# A nanobody against a ferric uptake regulator

The starting design was a 125-residue nanobody that sat across a largely helical face of its target, a ferric uptake regulator family protein from Lachnospiraceae. Every structure and every change in binding described here was computed, not measured.

The target: MSCKIHPESYDEIIERNWPEGFKKTKQRIDIYKILYSNHEPLSAAEIYSLLNNEHPKEMYAFSTIYRNLIAFEKAGVISKTILSTEENAVYELNNGKHRHYAVCLKCHKKIPLGTCPLHEISHEIEHSIPGFEITGHNLEVYGYCNDCK

The starting nanobody: QVQLQESGGGLVQAGGSLRLSCAASGRTSDLDFIGWFRKAPGKEREFVAAIVLDPDSIYYADSVKGRFAFSRDNAKNTVYLQMNSLKPEDTAVYYCVAEEKDDREDDDGNALQYWGQGTQVTVSS

Folding the sequences together gives this model.
Amino acid sequence: MSCKIHPESYDEIIERNWPEGFKKTKQRIDIYKILYSNHEPLSAAEIYSLLNNEHPKEMYAFSTIYRNLIAFEKAGVISKTILSTEENAVYELNNGKHRHYAVCLKCHKKIPLGTCPLHEISHEIEHSIPGFEITGHNLEVYGYCNDCK
Amino acid sequence: QVQLQESGGGLVQAGGSLRLSCAASGRTSDLDFIGWFRKAPGKEREFVAAIVLDPDSIYYADSVKGRFAFSRDNAKNTVYLQMNSLKPEDTAVYYCVAEEKDDREDDDGNALQYWGQGTQVTVSS
Repeated sequence: MSCKIHPESYDEIIERNWPEGFKKTKQRIDIYKILYSNHEPLSAAEIYSLLNNEHPKEMYAFSTIYRNLIAFEKAGVISKTILSTEENAVYELNNGKHRHYAVCLKCHKKIPLGTCPLHEISHEIEHSIPGFEITGHNLEVYGYCNDCK
Repeated sequence: QVQLQESGGGLVQAGGSLRLSCAASGRTSDLDFIGWFRKAPGKEREFVAAIVLDPDSIYYADSVKGRFAFSRDNAKNTVYLQMNSLKPEDTAVYYCVAEEKDDREDDDGNALQYWGQGTQVTVSS
């Protein structure tokens, strides 16, 4: 995928990335903007808080947000991740890349790892197991961030 | 119609504990969310903890994770919030909220919400 060389408006980003046949409702557009403007994966509770701070007159119900997250995942708009240190799923926009995180065990900050550190090893696995098709993996690292040492 | 009755609020010193209860009555079979919100003077209403029913996923606000525990007693149609390690900033009116299942796809659709009358929690330093 090529990078854009100029900034896009939210409307341009949504228009380019919105799946065909997926209804554009105000709730869905508002949730999308929250996910797009944040750099970390967010739980449903975090999305609820951010969304209702941004749109206090709407006062979106929690179950309305939760059901739209289910619809987003089914439509391929977002990815759902359950980190082994967390009780709740977190969500982020699906950009075709699986993101991995270092998780601080004290403050629970999620620090993105750049590229997948195991990308090269998946190639080696396919060579060592003839005919095996890799469709996924999971990688998490745990520790303490600089503020919590 | 669903009626929610909170109880268990009160005055407690910092570091103490309280257990809130919310008993639900009426047409409870269509609920898919039951939880707790709080309102402190001069602050926006804040999500605290809830269960989304089917598949029974429990959620917490970051500010209460590890200190508060949500539980449910299906036989009594009651949810509980065990609040431990209380801080002065937890002082608020705590509301029980329930939401009906809603499959509508309109732009302005929200789940129908039922609110209790609230119970005061005061944490002194």

Numbering runs sequentially along each chain, without an antibody scheme, and all substitutions were in the binder.

The target's Phe62 lay at the centre, surrounded by binder residues Phe33 from CDR1, Val52 and Tyr59 from CDR2, Glu99 from CDR3 and framework Phe47. The binder's Asp32 formed a salt bridge with target Arg67, while CDR3 hydrogen-bonded to target Gln27 and along the stretch from Met59 to Thr64.

## Around the target's Phe62 and Tyr66

The first candidate, Glu99→Val + Asn110→Thr, was predicted to bind far less strongly than the start. Glu99 had hydrogen-bonded to target Phe62 and Ser63, and Asn110 to target Met59, Ala61 and Thr64, mostly at their backbone. Valine cannot make such bonds and threonine has less reach, which may explain why the variant could not be placed reliably.

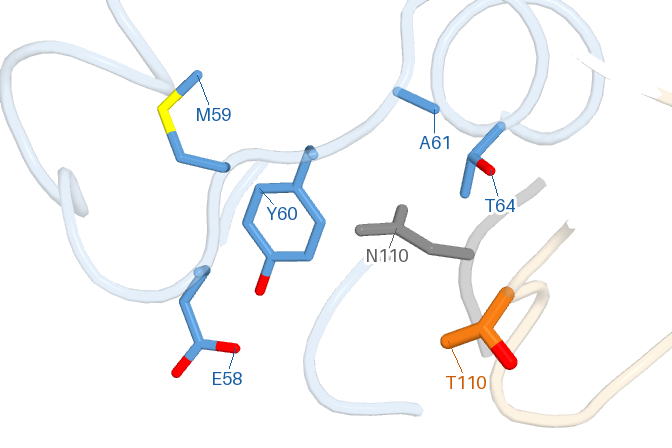
Asn110→Thr overlaid on the earlier pose, with the old side chain gray, the new one orange, and target residues including Met59, Ala61 and Thr64 blue. Only one of the repeated predictions is pictured each time, with dashes for its possible hydrogen bonds; the discussion ignores those that don't recur across predictions.

For Phe33→Tyr + Asp106→Ser, the computed outcome against the best design so far, still the start, was a large loss. Phe33 had rested against target Phe62, while Asp106 only grazed target Lys23. No dependable pose emerged. An added hydroxyl might suit that nonpolar contact poorly, but neither substitution was tested alone.

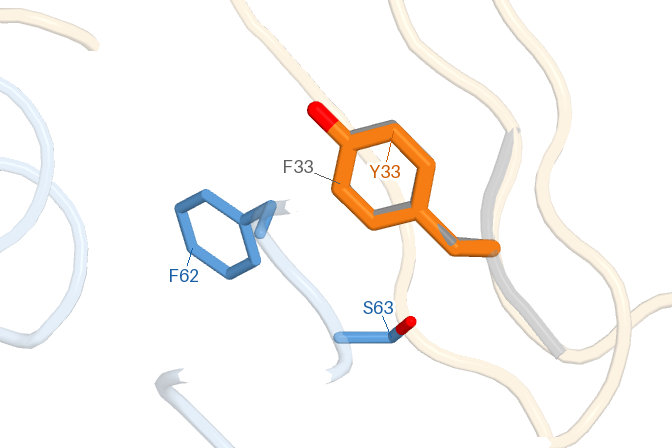
Phe33→Tyr overlaid on the earlier pose, beside target Phe62 and Ser63.

Next came Phe33→Met + Lys101→Asn: predicted binding held about steady. Methionine, flexible and nonpolar, kept the contact with target Phe62, and asparagine brushed target Arg67 as lysine had. Binder Ile58 lost its backbone hydrogen bond to target Asn88. A ring at position 33 seemed dispensable, but the candidate was not kept.

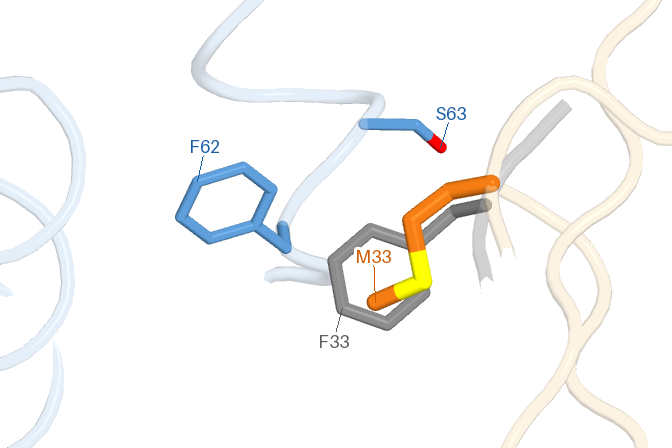
Phe33→Met beside target Phe62 and Ser63.

With Pro55→Tyr, the binder was expected to bind about as tightly as the start. Proline had scarcely reached target Tyr66, whereas tyrosine lay against both it and Ile70. Meanwhile, the salt bridge to target Arg67 passed from binder Asp32 to Asp102. The extra packing brought no evident benefit, and proline stayed.

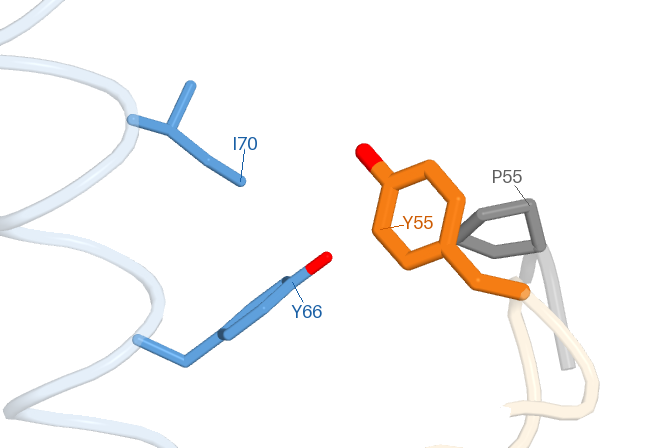
Pro55→Tyr with target Tyr66 and Ile70.

Modelled affinity after Pro55→Leu + Lys101→Gln stood below that of the start. Both original residues had been at the fringe of the interface, and the variant's placement was uncertain, so contacts did not explain the loss. Removing proline may have loosened CDR2.

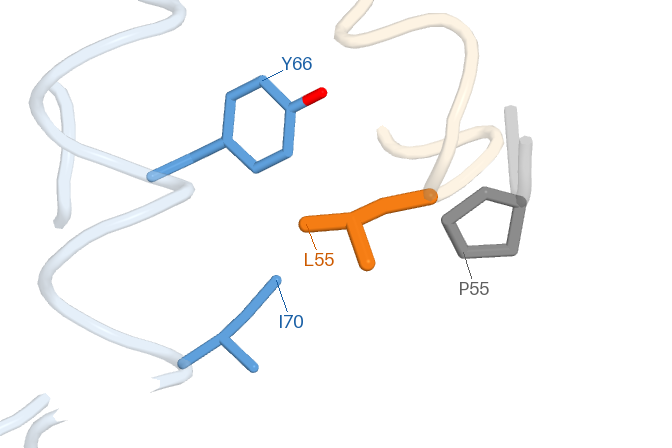
Pro55→Leu with target Tyr66 and Ile70.

With Phe33→Trp + Lys101→Tyr in place, the target was predicted to be engaged far worse than by the start. There was no trustworthy pose to inspect. Tryptophan may have been too bulky for phenylalanine's place against target Phe62, although the tyrosine introduced near target Arg67 could also have contributed.

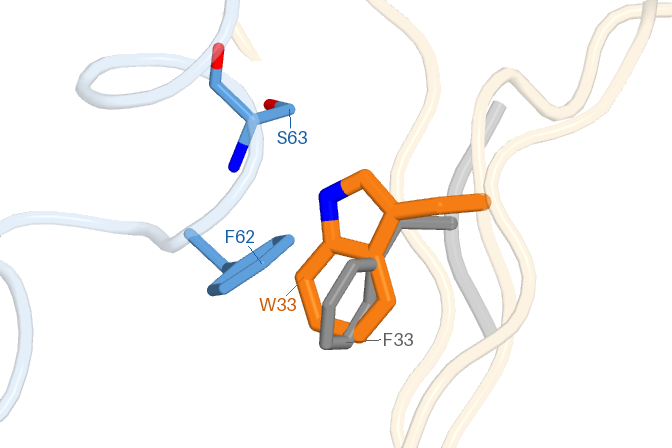
Phe33→Trp beside target Phe62 and Ser63.

## From the target's Asn88 loop to Ser63

The Ser57→Glu + Lys101→Arg candidate was predicted to bind more strongly than the start. Serine had only skimmed target Tyr66, and the longer glutamate hydrogen-bonded to it. Arg101 made no consistent target contact at this stage. That made glutamate the likelier contributor, though the two were not separated, and both were carried forward.

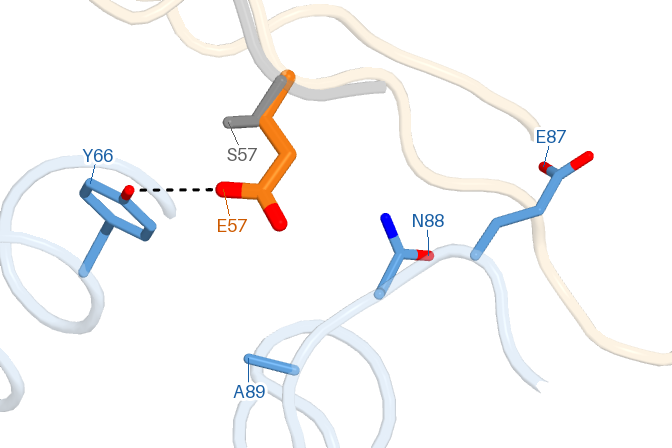
Ser57→Glu with target Tyr66, Glu87, Asn88 and Ala89.

Against this new best design so far, the computed outcome for Phe33→Leu + Gly109→Phe was a wash. Leucine kept the packing against target Phe62 and also reached Ser63. Position 109 went from a glancing contact to a hydrogen bond with target Gln27, but through its backbone, which requires no aromatic ring. Neither substitution was retained.

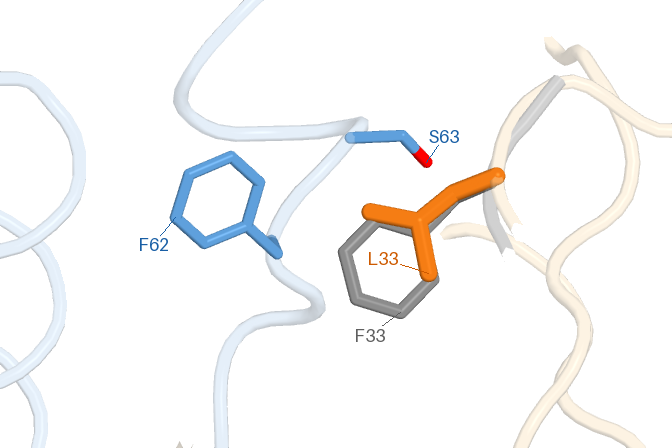
Phe33→Leu beside target Phe62 and Ser63.

Then came Val52→Ile + Arg104→Ser: predicted binding improved over the best design so far. Isoleucine, one carbon larger, preserved valine's contacts with target Phe62 and Tyr66 and added Ser63. Neither residue at 104 touched the target consistently. Binder Glu57 switched its hydrogen bond from target Tyr66 to Asn88, and binder Asp107 lost its backbone bond to target Gln27. Fuller packing or less positive charge near the target's arginines might have helped, and both substitutions were kept.

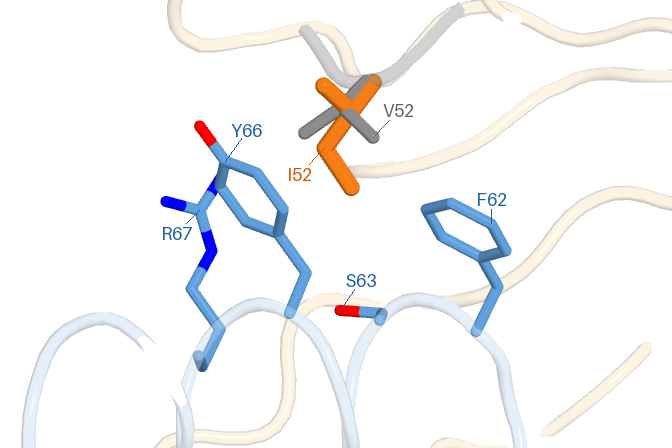
Val52→Ile among target Phe62, Ser63, Tyr66 and Arg67.

## Along the target helix carrying Ser63 and Arg67

With Asp102→Tyr, the binder was expected to bind more tightly than the best design so far. Aspartate had hydrogen-bonded to target Thr64. Tyrosine instead lay across target Ser63, Thr64 and Arg67, its backbone bonding to Ser63. Binder Ser104 also settled against target Arg67 and Asn68 and made a backbone hydrogen bond to Arg28. This gain belonged to a single substitution, plausibly because a broad ring covered the helix surface and helped seat the neighbouring loop. Tyr102 was carried forward.

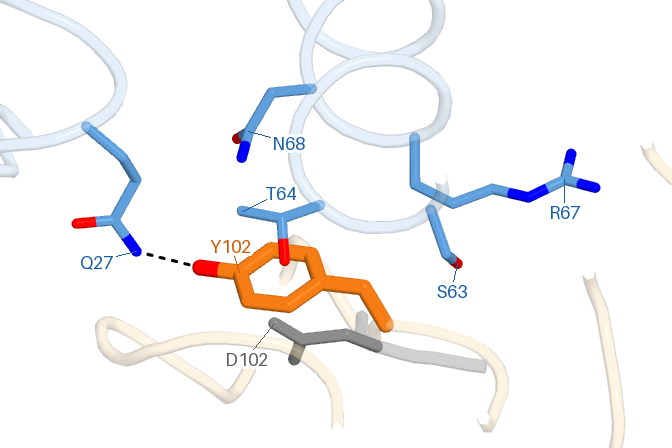
Asp102→Tyr with target Gln27, Ser63, Thr64, Arg67 and Asn68.

Predicted affinity after Ile52→Trp + Glu57→Asn stood far below that of the Tyr102 design. Tryptophan still met target Phe62 and Tyr66 and also touched Ser63, but asparagine lost glutamate's hydrogen bonds to target Asn88 and Ala89. Binder Pro55 left target Tyr66, and binder Ile58 lost its bond to Asn88. A bulky ring displacing CDR2, a shorter side chain at 57, or both could have been responsible.

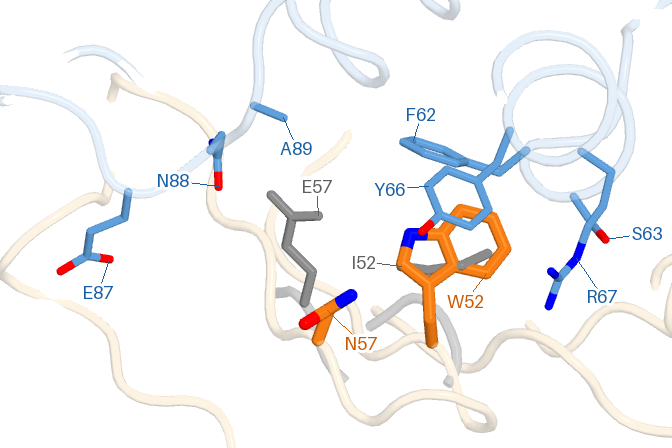
Ile52→Trp + Glu57→Asn with target Phe62, Tyr66, Asn88 and Ala89.

With Ala111→Phe in place, modelled engagement of the target was far worse than for the best design so far. Alanine's backbone hydrogen bond to target Thr64 gave way to packing against Ala61. Binder Phe47 and Ile52 gained packing too, but binder Asp32 and Tyr102 lost their hydrogen bonds to target Ser63. The larger side chain apparently shifted the fit at the expense of this polar network.

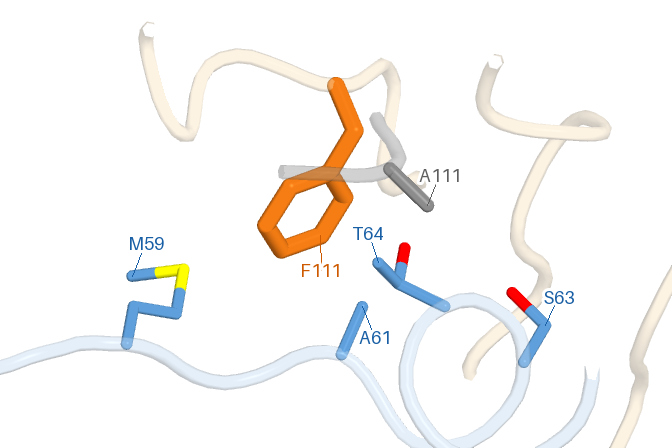
Ala111→Phe with target Met59, Ala61, Ser63 and Thr64.

The Asp54→Lys + Tyr102→Asp candidate was predicted to bind less strongly than the best design so far. Asp54 had bonded through its backbone to target Arg67, whereas lysine, perhaps repelled by that charge, merely grazed target Tyr66. The restored Asp102 found no lasting partner, and binder Asp32 and Ser104 lost their bonds to target Ser63 and Arg28, respectively. This agreed with tyrosine's earlier benefit, leaving lysine's share unknown.

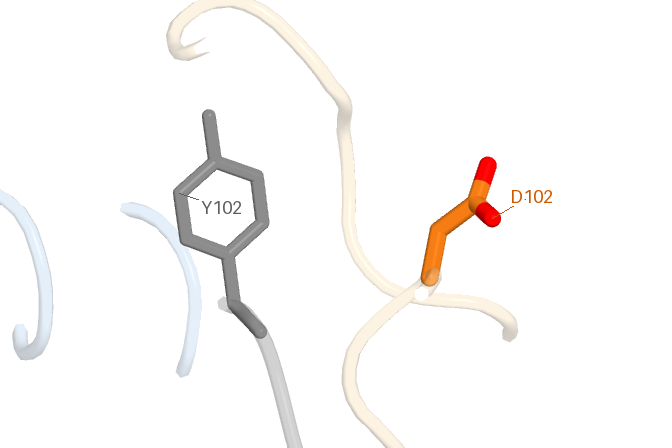
Tyr102→Asp with the old binder overlaid on the new pose and no target residue near enough to draw.

For Asp32→Glu + Asp54→Ala, the computed outcome against the same design was a loss. Glutamate kept the salt bridge to target Arg67 but not aspartate's hydrogen bond to Ser63, and alanine lost the backbone bond to Arg67. Binder Glu99 gained a bond to Ser63 while Tyr102 lost its own, and binder Pro55 came off target Tyr66. Length may have mattered alongside charge at 32, though the change at 54 prevented a firm conclusion.

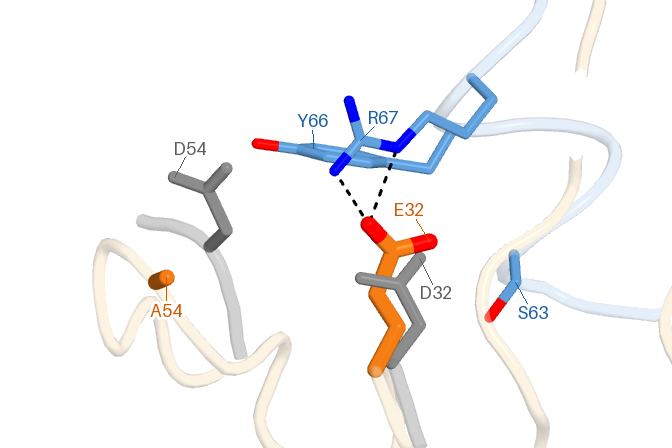
Asp32→Glu + Asp54→Ala with target Ser63, Tyr66 and Arg67.

Next was Ser104→Thr: predicted binding stayed about level with the best design so far. Threonine, also small and polar, kept the backbone bond to target Arg28 and the packing against Arg67 and Asn68. Binder Asp107 gained a salt bridge to target Lys23, while binder Asp108 lost contact with target Thr25 and Gln27, perhaps an even trade. Serine stayed.

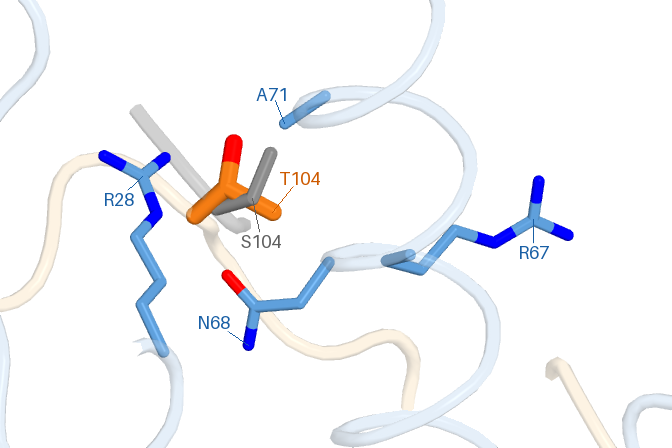
Ser104→Thr with target Arg28, Arg67, Asn68 and Ala71.

## The whole interface

The best design overall carried Val52→Ile + Ser57→Glu + Lys101→Arg + Asp102→Tyr + Arg104→Ser. It was predicted to bind far better than the start, with a confidently modelled interface.

Its sequence: QVQLQESGGGLVQAGGSLRLSCAASGRTSDLDFIGWFRKAPGKEREFVAAIILDPDEIYYADSVKGRFAFSRDNAKNTVYLQMNSLKPEDTAVYYCVAEERYDSEDDDGNALQYWGQGTQVTVSS

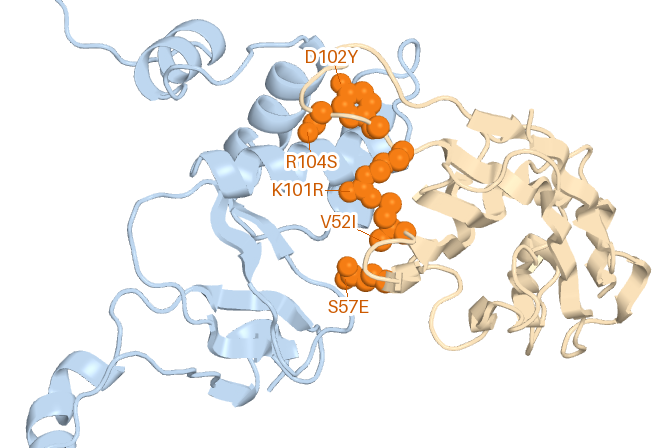
The final complex, with the target pale blue, the binder pale orange and side chains that differ from the start as orange spheres.

The predictions favored nonpolar cover for target Phe62 and Tyr66, supplied by binder Phe33, Ile52 and Tyr59. Candidates with methionine or leucine at 33 held level. Beside this core, they favored a long hydrogen-bond acceptor at 57 reaching the target's Asn88 loop and a small polar residue at 104, though both arrived with partner substitutions. The clearest single preference was tyrosine at 102, lying along the target helix. Arg101 ended up against the like-charged target Arg67, and its value remained unclear.

The predictions also favored preserving the hydrogen bonds around target Ser63, Thr64 and Arg67, through binder Asp32, Asp54, Glu99, Asn110 and the backbone of a small Ala111. They argued against bulk at 111 and, on evidence from paired substitutions, against tyrosine or tryptophan at 33, tryptophan at 52, and replacing those polar side chains.